The target is molybdenum cofactor biosynthesis protein B from Thermoplasmatales: MHIHHEEHEYNLRYRIITVSSSRTRDTDISGDKMESYIGNNSSRSLVRDDEKEILSEFFLNYSDTDVFIYIGGTGVSRLDRTSMALRKIVDKEMPGFGELFRQKSGGIFPYLSDASLFIYREKIIFTLPGSADAQEIAYSIIKEIVPHLYHEITKE

The starting design is a 65-residue minibinder: MSSSFKDKEEIEEIFLKAFRKVKEKYAKNSSNPPEAERRLYSLLSILKDFFDEKEVEKIRKLIKN

In silico complex, binder last:
Amino acid sequence: MHIHHEEHEYNLRYRIITVSSSRTRDTDISGDKMESYIGNNSSRSLVRDDEKEILSEFFLNYSDTDVFIYIGGTGVSRLDRTSMALRKIVDKEMPGFGELFRQKSGGIFPYLSDASLFIYREKIIFTLPGSADAQEIAYSIIKEIVPHLYHEITKE
Amino acid sequence: MSSSFKDKEEIEEIFLKAFRKVKEKYAKNSSNPPEAERRLYSLLSILKDFFDEKEVEKIRKLIKN
């Protein structure tokens, strides 16, 4: 099958936002891993597992970021608030990302993850589990879909 | 927005937190302010997705004081 989308070369600005009340920048292996995959156009933030912290960090960095990657807070515990918080403000949720991510992760337990893809205006927002292994799987999908997704949400 | 966002007060609080962070990180002590201005302008633009003109003007006054 031939996929009919043009290759789109964008120099997108990424922000990796770790959501954790226990980690520090020094212990944020998952954020480090994602940063190594994205390279030069990435920035880092660390916020607590708190809805107001999660959402204010999005608004604070809105003007200098094209793609937001939240790491952490997608499980089933009381502290896992990331996707729920973002759902309160976003324009669209794209459930196919989470489905593919869980399928590629393998087994039954990834289906307890609320990993998601959201869109707010021209901004792309991913939410990912906090584990280091999740970052490689997520990036393999993100790198494939972001150019076309960004083209579609910014075209006239 | 979800109706569970009863809570215009709650989202106002979130925006005020973001405005305070801009002041603390980017406007404080006279670094040239084009980054702070850009961030403030951006925040004011996205407020309109959540608040009407009257509410936005109220929030403008709060961040100036």

The site centers on a target helix carrying L55, F59 and L60, with Y62, Y120 and R121 nearby. Two binder helices lie across it. All structures and binding outcomes here come from computation, not experiment. Each mutant builds on the best design so far, and its swaps carry forward only if it does better.

Binder F5, in a loop, has no steady target contact. Suppose we make F5Y: what happens to predicted binding? Probably very little. Tyrosine finds no lasting partner either.

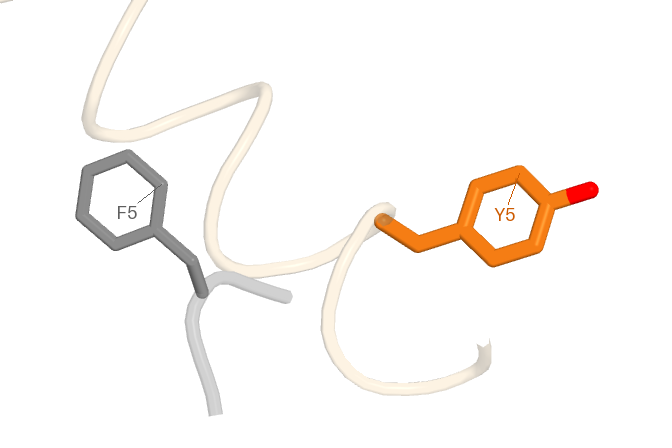
F5Y, with the old binder overlaid on the new pose, shows the old side chain in gray and the new in orange; target residues, elsewhere blue, are too distant to appear. Only one of the repeated predictions is pictured each time, with dashes for its possible hydrogen bonds; a bond that most other predictions lack is treated as absent in the text.

Binder K21, in helix 1, hydrogen-bonds to target S56, salt-bridges E57 and touches L60. Would K21H raise or lower predicted binding? Lower it, most likely. Histidine keeps only L60, probably being too short and too weakly charged to replace lysine.

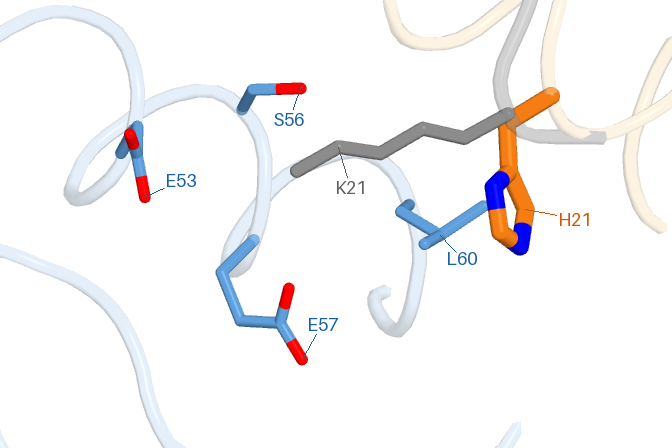
K21H is shown with target E53, S56, E57 and L60.

In binder helix 2, S42 grazes target Y62 and S63, while D49 hydrogen-bonds to target Y120 and salt-bridges R121. Do S42M and D49E tighten or loosen the modelled complex? They loosen it greatly. No reliable pose emerges, so contacts cannot explain the loss or assign blame.

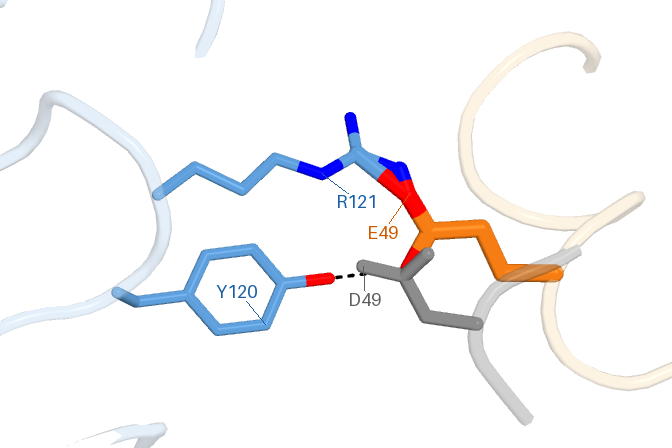
D49E is shown with target Y120 and R121.

Binder K25, in helix 1, just brushes target L60. Weaker or stronger with K25Y? Weaker, by prediction. Tyrosine makes no steady contact, and binder R39 loses its hydrogen bond to the target's L60 backbone, so the cost may be indirect.

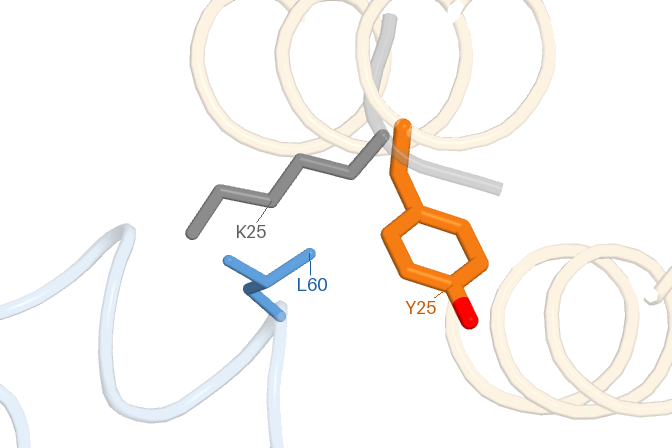
K25Y is shown with target L60.

Binder K17, in helix 1, rests against target K52 and S56. Does K17I enhance predicted binding? Yes, and this becomes the best design so far. Isoleucine keeps both contacts, although binder A18 and K21 loosen their hold on target S56. Removing a positive charge beside the target's lysine plausibly helps.

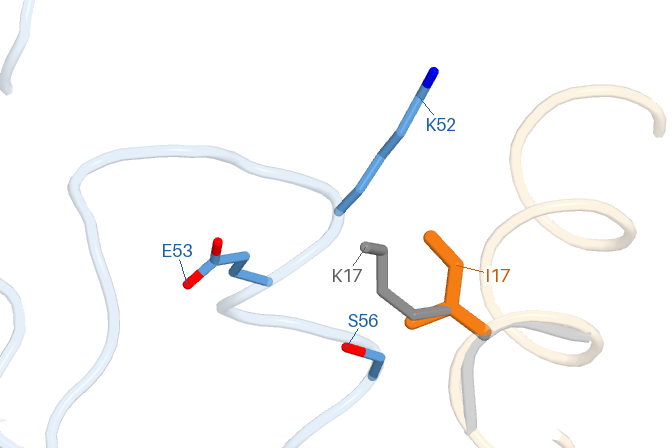
K17I is shown with target K52, E53 and S56.

Binder loop residue S3 grazes target K88, and I46, in helix 2, nestles against target F59, Y62 and R121. Suppose we introduce S3K and I46N: what happens? Predicted binding weakens. The lysine reaches target K88, I89 and V90, and the asparagine touches Y62 and hydrogen-bonds to the F59 backbone. Binder I14 and F15 both lose target F59, so poorer hydrophobic packing may be responsible.

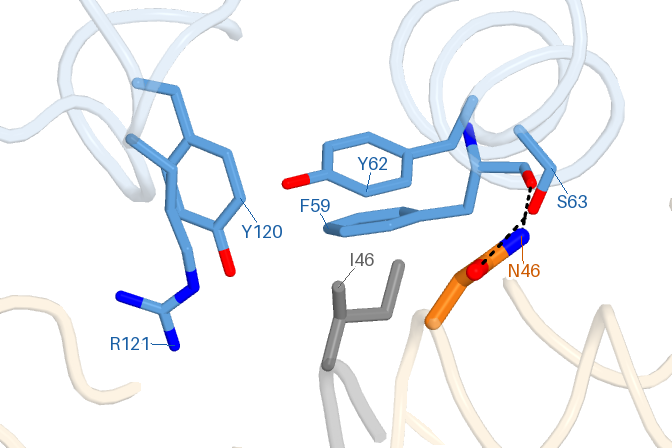
I46N is shown with target F59, Y62, S63, Y120 and R121.

Binder E13, in helix 1, salt-bridges target K52, while binder D49 holds target Y120 and R121. Should E13D with D49Q raise or lower binding? The prediction is lower. Aspartate preserves the K52 bridge, but glutamine gives up the Y120 bond and, though still bonded to R121, cannot pair with its charge. That is a likely cost, but neither swap is isolated.

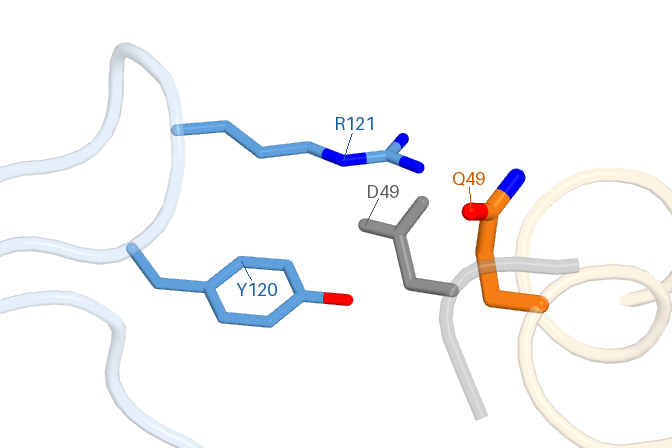
D49Q is shown with target Y120 and R121.

Binder S3 only skims target K88. Does S3K alone tighten or loosen the modelled complex? Neither, despite a new salt bridge to target D91. This points to I46N as the liability in the earlier pair.

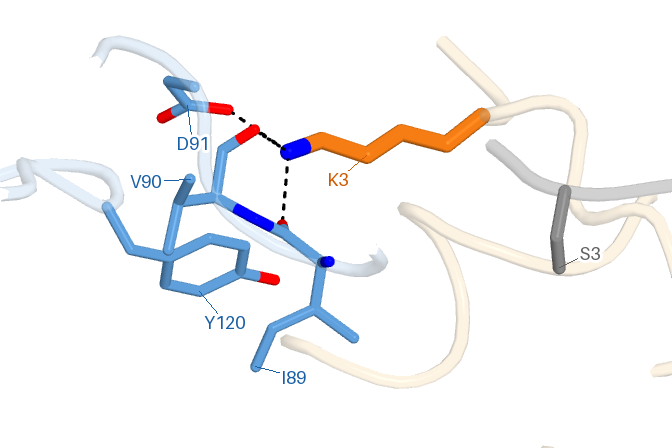
S3K is shown with target I89, V90, D91 and Y120, the old binder overlaid on the new pose.

Binder I14, in helix 1, fits against target K52, L55, S56 and F59. Weaker or stronger with I14F? Much weaker, in the model. The ring trades target S56 for E51, and binder F50 loses target F59. The extra bulk may shift how both helices sit.

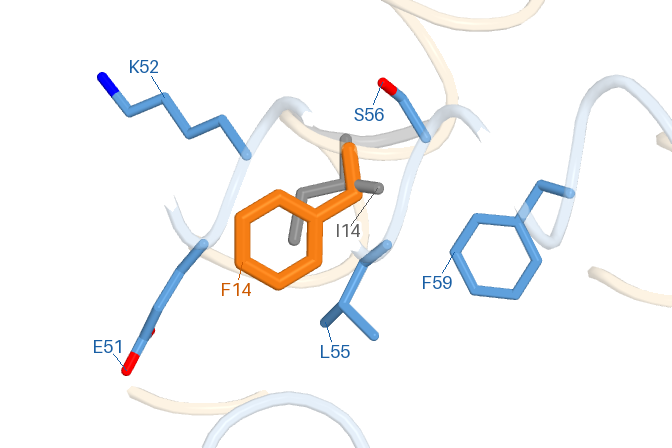
I14F is shown with target E51, K52, L55, S56 and F59.

Binder I17 touches target K52 and S56. Binder R39, in helix 2, bonds to the target's L60 backbone and salt-bridges D64, close to the like-charged R15. Do I17F and R39K enhance predicted binding? Yes, and both join the best design so far. Phenylalanine adds target E53 to its contacts. Lysine, still near R15, gives up D64 but lies against L60 and hydrogen-bonds to N61. Broader packing may explain the gain, and either swap could contribute.

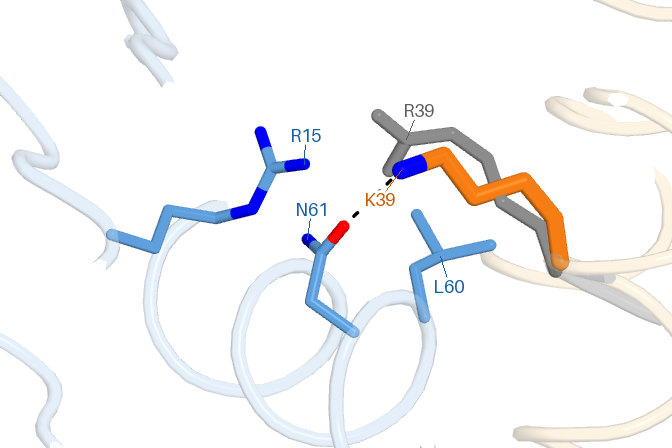
R39K is shown with target R15, L60 and N61, the old binder overlaid on the new pose.

Binder F5 now touches target K88 and I89, and binder I46 meets target F58, F59, Y62 and Y120. Suppose we make F5Y and I46N: what follows? Binding is expected to weaken. Tyrosine has no steady contact and asparagine keeps only F59 and Y62, so lost packing at either position could matter.

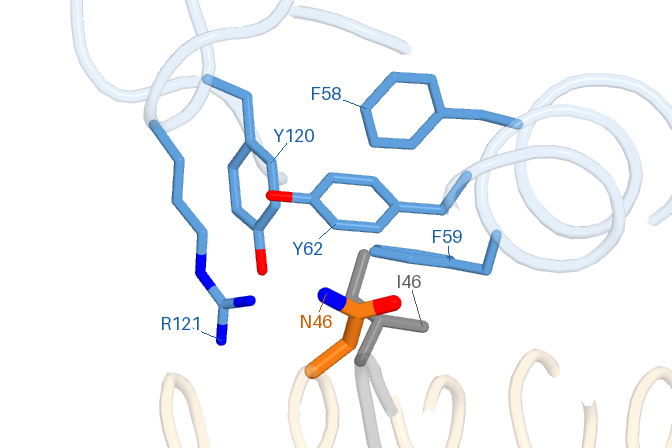
I46N, from the pair with F5Y, is shown with target F58, F59, Y62, Y120 and R121.

Would I46N alone, taking the binder's isoleucine out of that aromatic cluster, raise or lower predicted binding? Lower it. Target F58 and Y120 again drop out of contact. A small polar amide is probably a poor match for these rings.

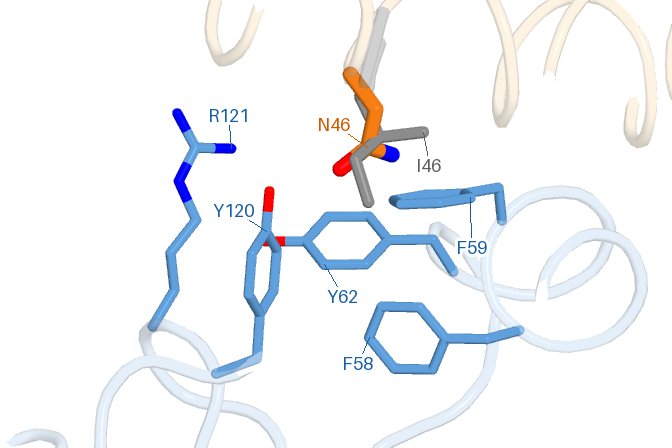
I46N is shown with target F58, F59, Y62, Y120 and R121.

Binder K39 engages target L60 and N61, and binder I46 the aromatic cluster. Do K39R and I46N tighten or loosen the modelled complex? They loosen it sharply. Arginine regains target D64 and the L60 backbone, and asparagine bonds to R121, but binder S42 loses its bond to the target's F59 backbone. The drop exceeds that of I46N alone, suggesting lysine suits position 39 better, at least in this setting.

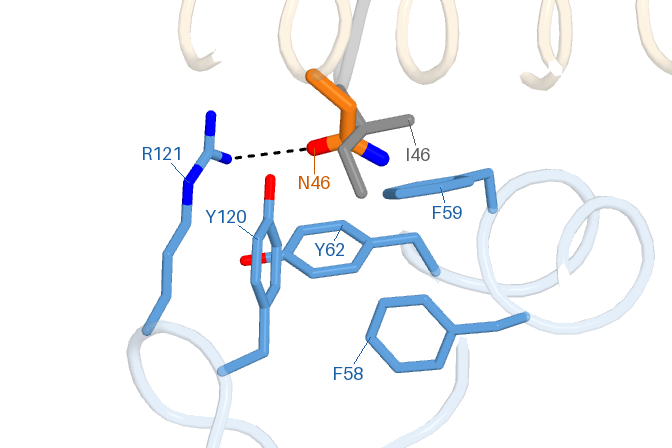
I46N, from the pair with K39R, is shown with target F58, F59, Y62, Y120 and R121.

In the best design so far, S3 has no lasting target contact. Weaker or stronger with S3K? Neither, by prediction. Lysine touches target I89 and Y120 and salt-bridges D91, but pinning down a loose end may cost as much as it earns.

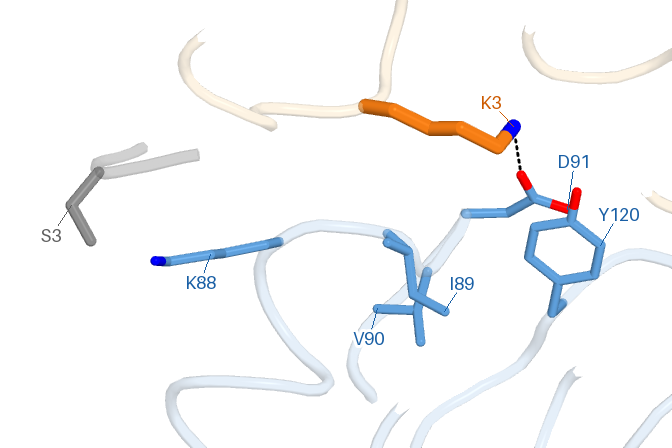
S3K is shown with target K88, I89, V90, D91 and Y120, the old binder overlaid on the new pose.

Binder A18, in helix 1, sits against target S56 and L60, and binder I46 against the aromatic cluster. Do A18L and I46L enhance predicted binding? No, they diminish it. Position 18 gains target F59, but position 46 loses F58, and binder F17 loses target K52 and E53. Added bulk at 18 or altered branching at 46 could be disturbing the fit.

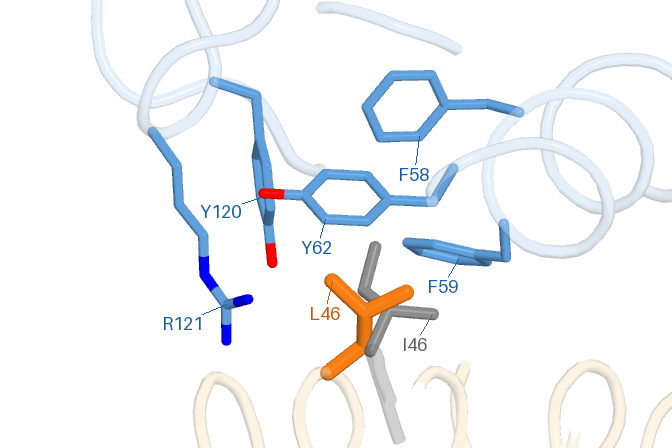
I46L is shown with target F58, F59, Y62, Y120 and R121.

Binder S42 now hydrogen-bonds to the target backbone at F59, L60, Y62 and S63. Binder F50, also in helix 2, covers target F59, I89 and Y120. Suppose we introduce S42G and F50L: what happens? Predicted binding falls steeply. Glycine lacks the hydroxyl for those bonds and may destabilize the helix, while leucine misses I89. Either could drive the loss.

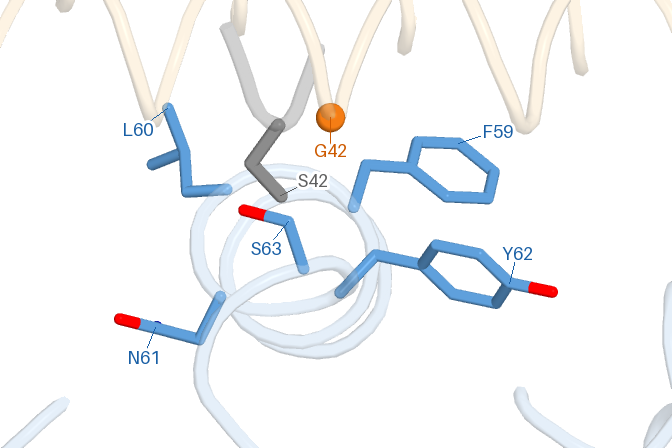
S42G is shown with target F59, L60, N61, Y62 and S63.

Binder F17 lies over target K52, E53 and S56, and binder F50 over target F59, I89 and Y120. Would F17M with F50M raise or lower predicted binding? Lower it, by a lot. Methionine keeps the same partners at 17 but only F59 at 50, making position 50 the likelier, though unproven, cause.

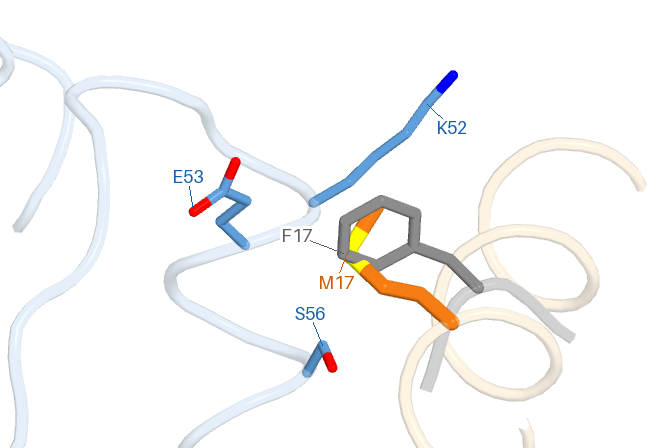
F17M is shown with target K52, E53 and S56.

Binder F5 leans on target K88 and I89. Does F5Y alone tighten or loosen this modelled complex? Neither. Tyrosine merely brushes K88, suggesting these loop contacts count for little.

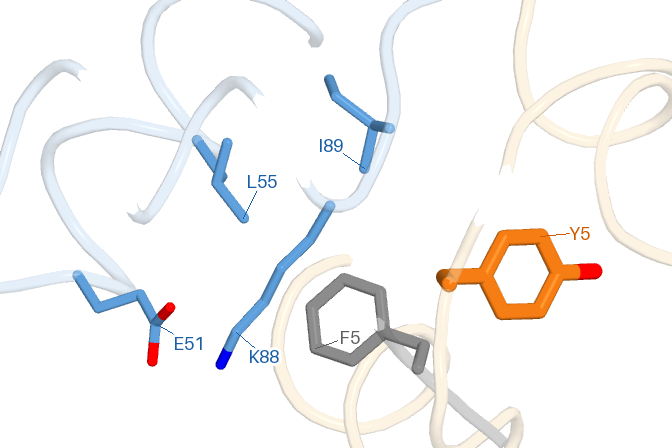
F5Y is shown with target E51, L55, K88 and I89.

Binder K21 now only grazes the target around S56 and E57, while binder F50 covers target F59, I89 and Y120. Weaker or stronger with K21R and F50Q? Weaker, in the model. Arginine stays at the margin, and glutamine hydrogen-bonds to Y120 but leaves F59 and I89. Lost hydrophobic cover is a plausible reason, though the swaps are not separated.

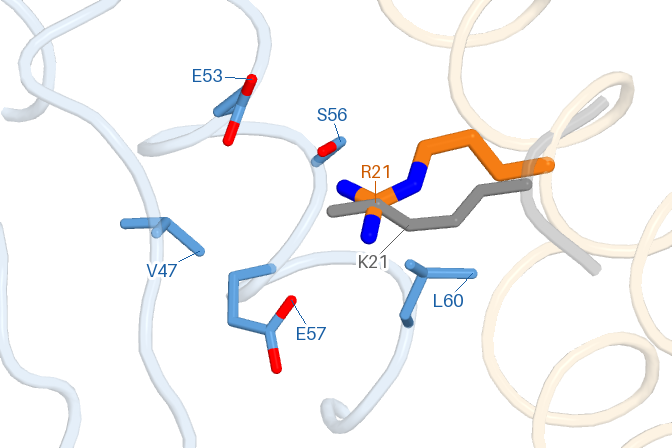
K21R is shown with target V47, E53, S56, E57 and L60.

The best design overall carries K17F (by way of isoleucine) and R39K. It has a confidently modelled interface and is predicted to bind far better than the start: MSSSFKDKEEIEEIFLFAFRKVKEKYAKNSSNPPEAERKLYSLLSILKDFFDEKEVEKIRKLIKN

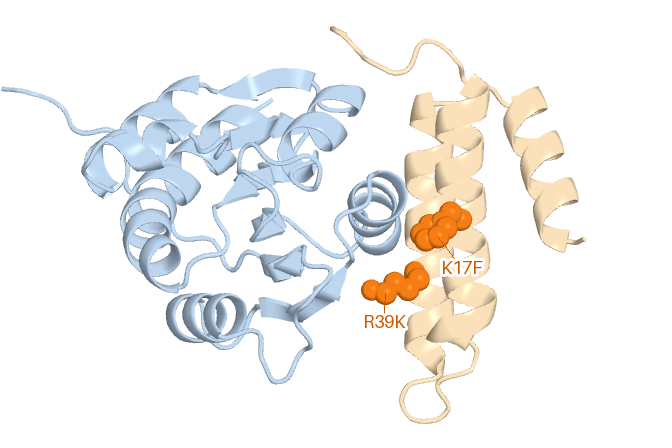
The final complex shows the target in pale blue and the binder in pale orange, with K17F and R39K as orange spheres.

The predictions favor a binder that surrounds target F59 and its neighbors with well-fitted hydrophobic side chains: I14, F15, L43, I46 and F50. Position 17 does better with a hydrophobic residue than with lysine, and lysine appears to suit 39. The favored polar anchors are binder S42 against the target backbone and binder D49 beside target Y120 and R121, although the evidence for these, as for F50, comes only from paired swaps.

The predictions argue against a bulky ring at binder position 14, asparagine at 46, histidine at 21 and tyrosine at 25. Swaps in the loop at 3 and 5 make little difference, and extra polar contacts do not appear to make up for lost packing at the center.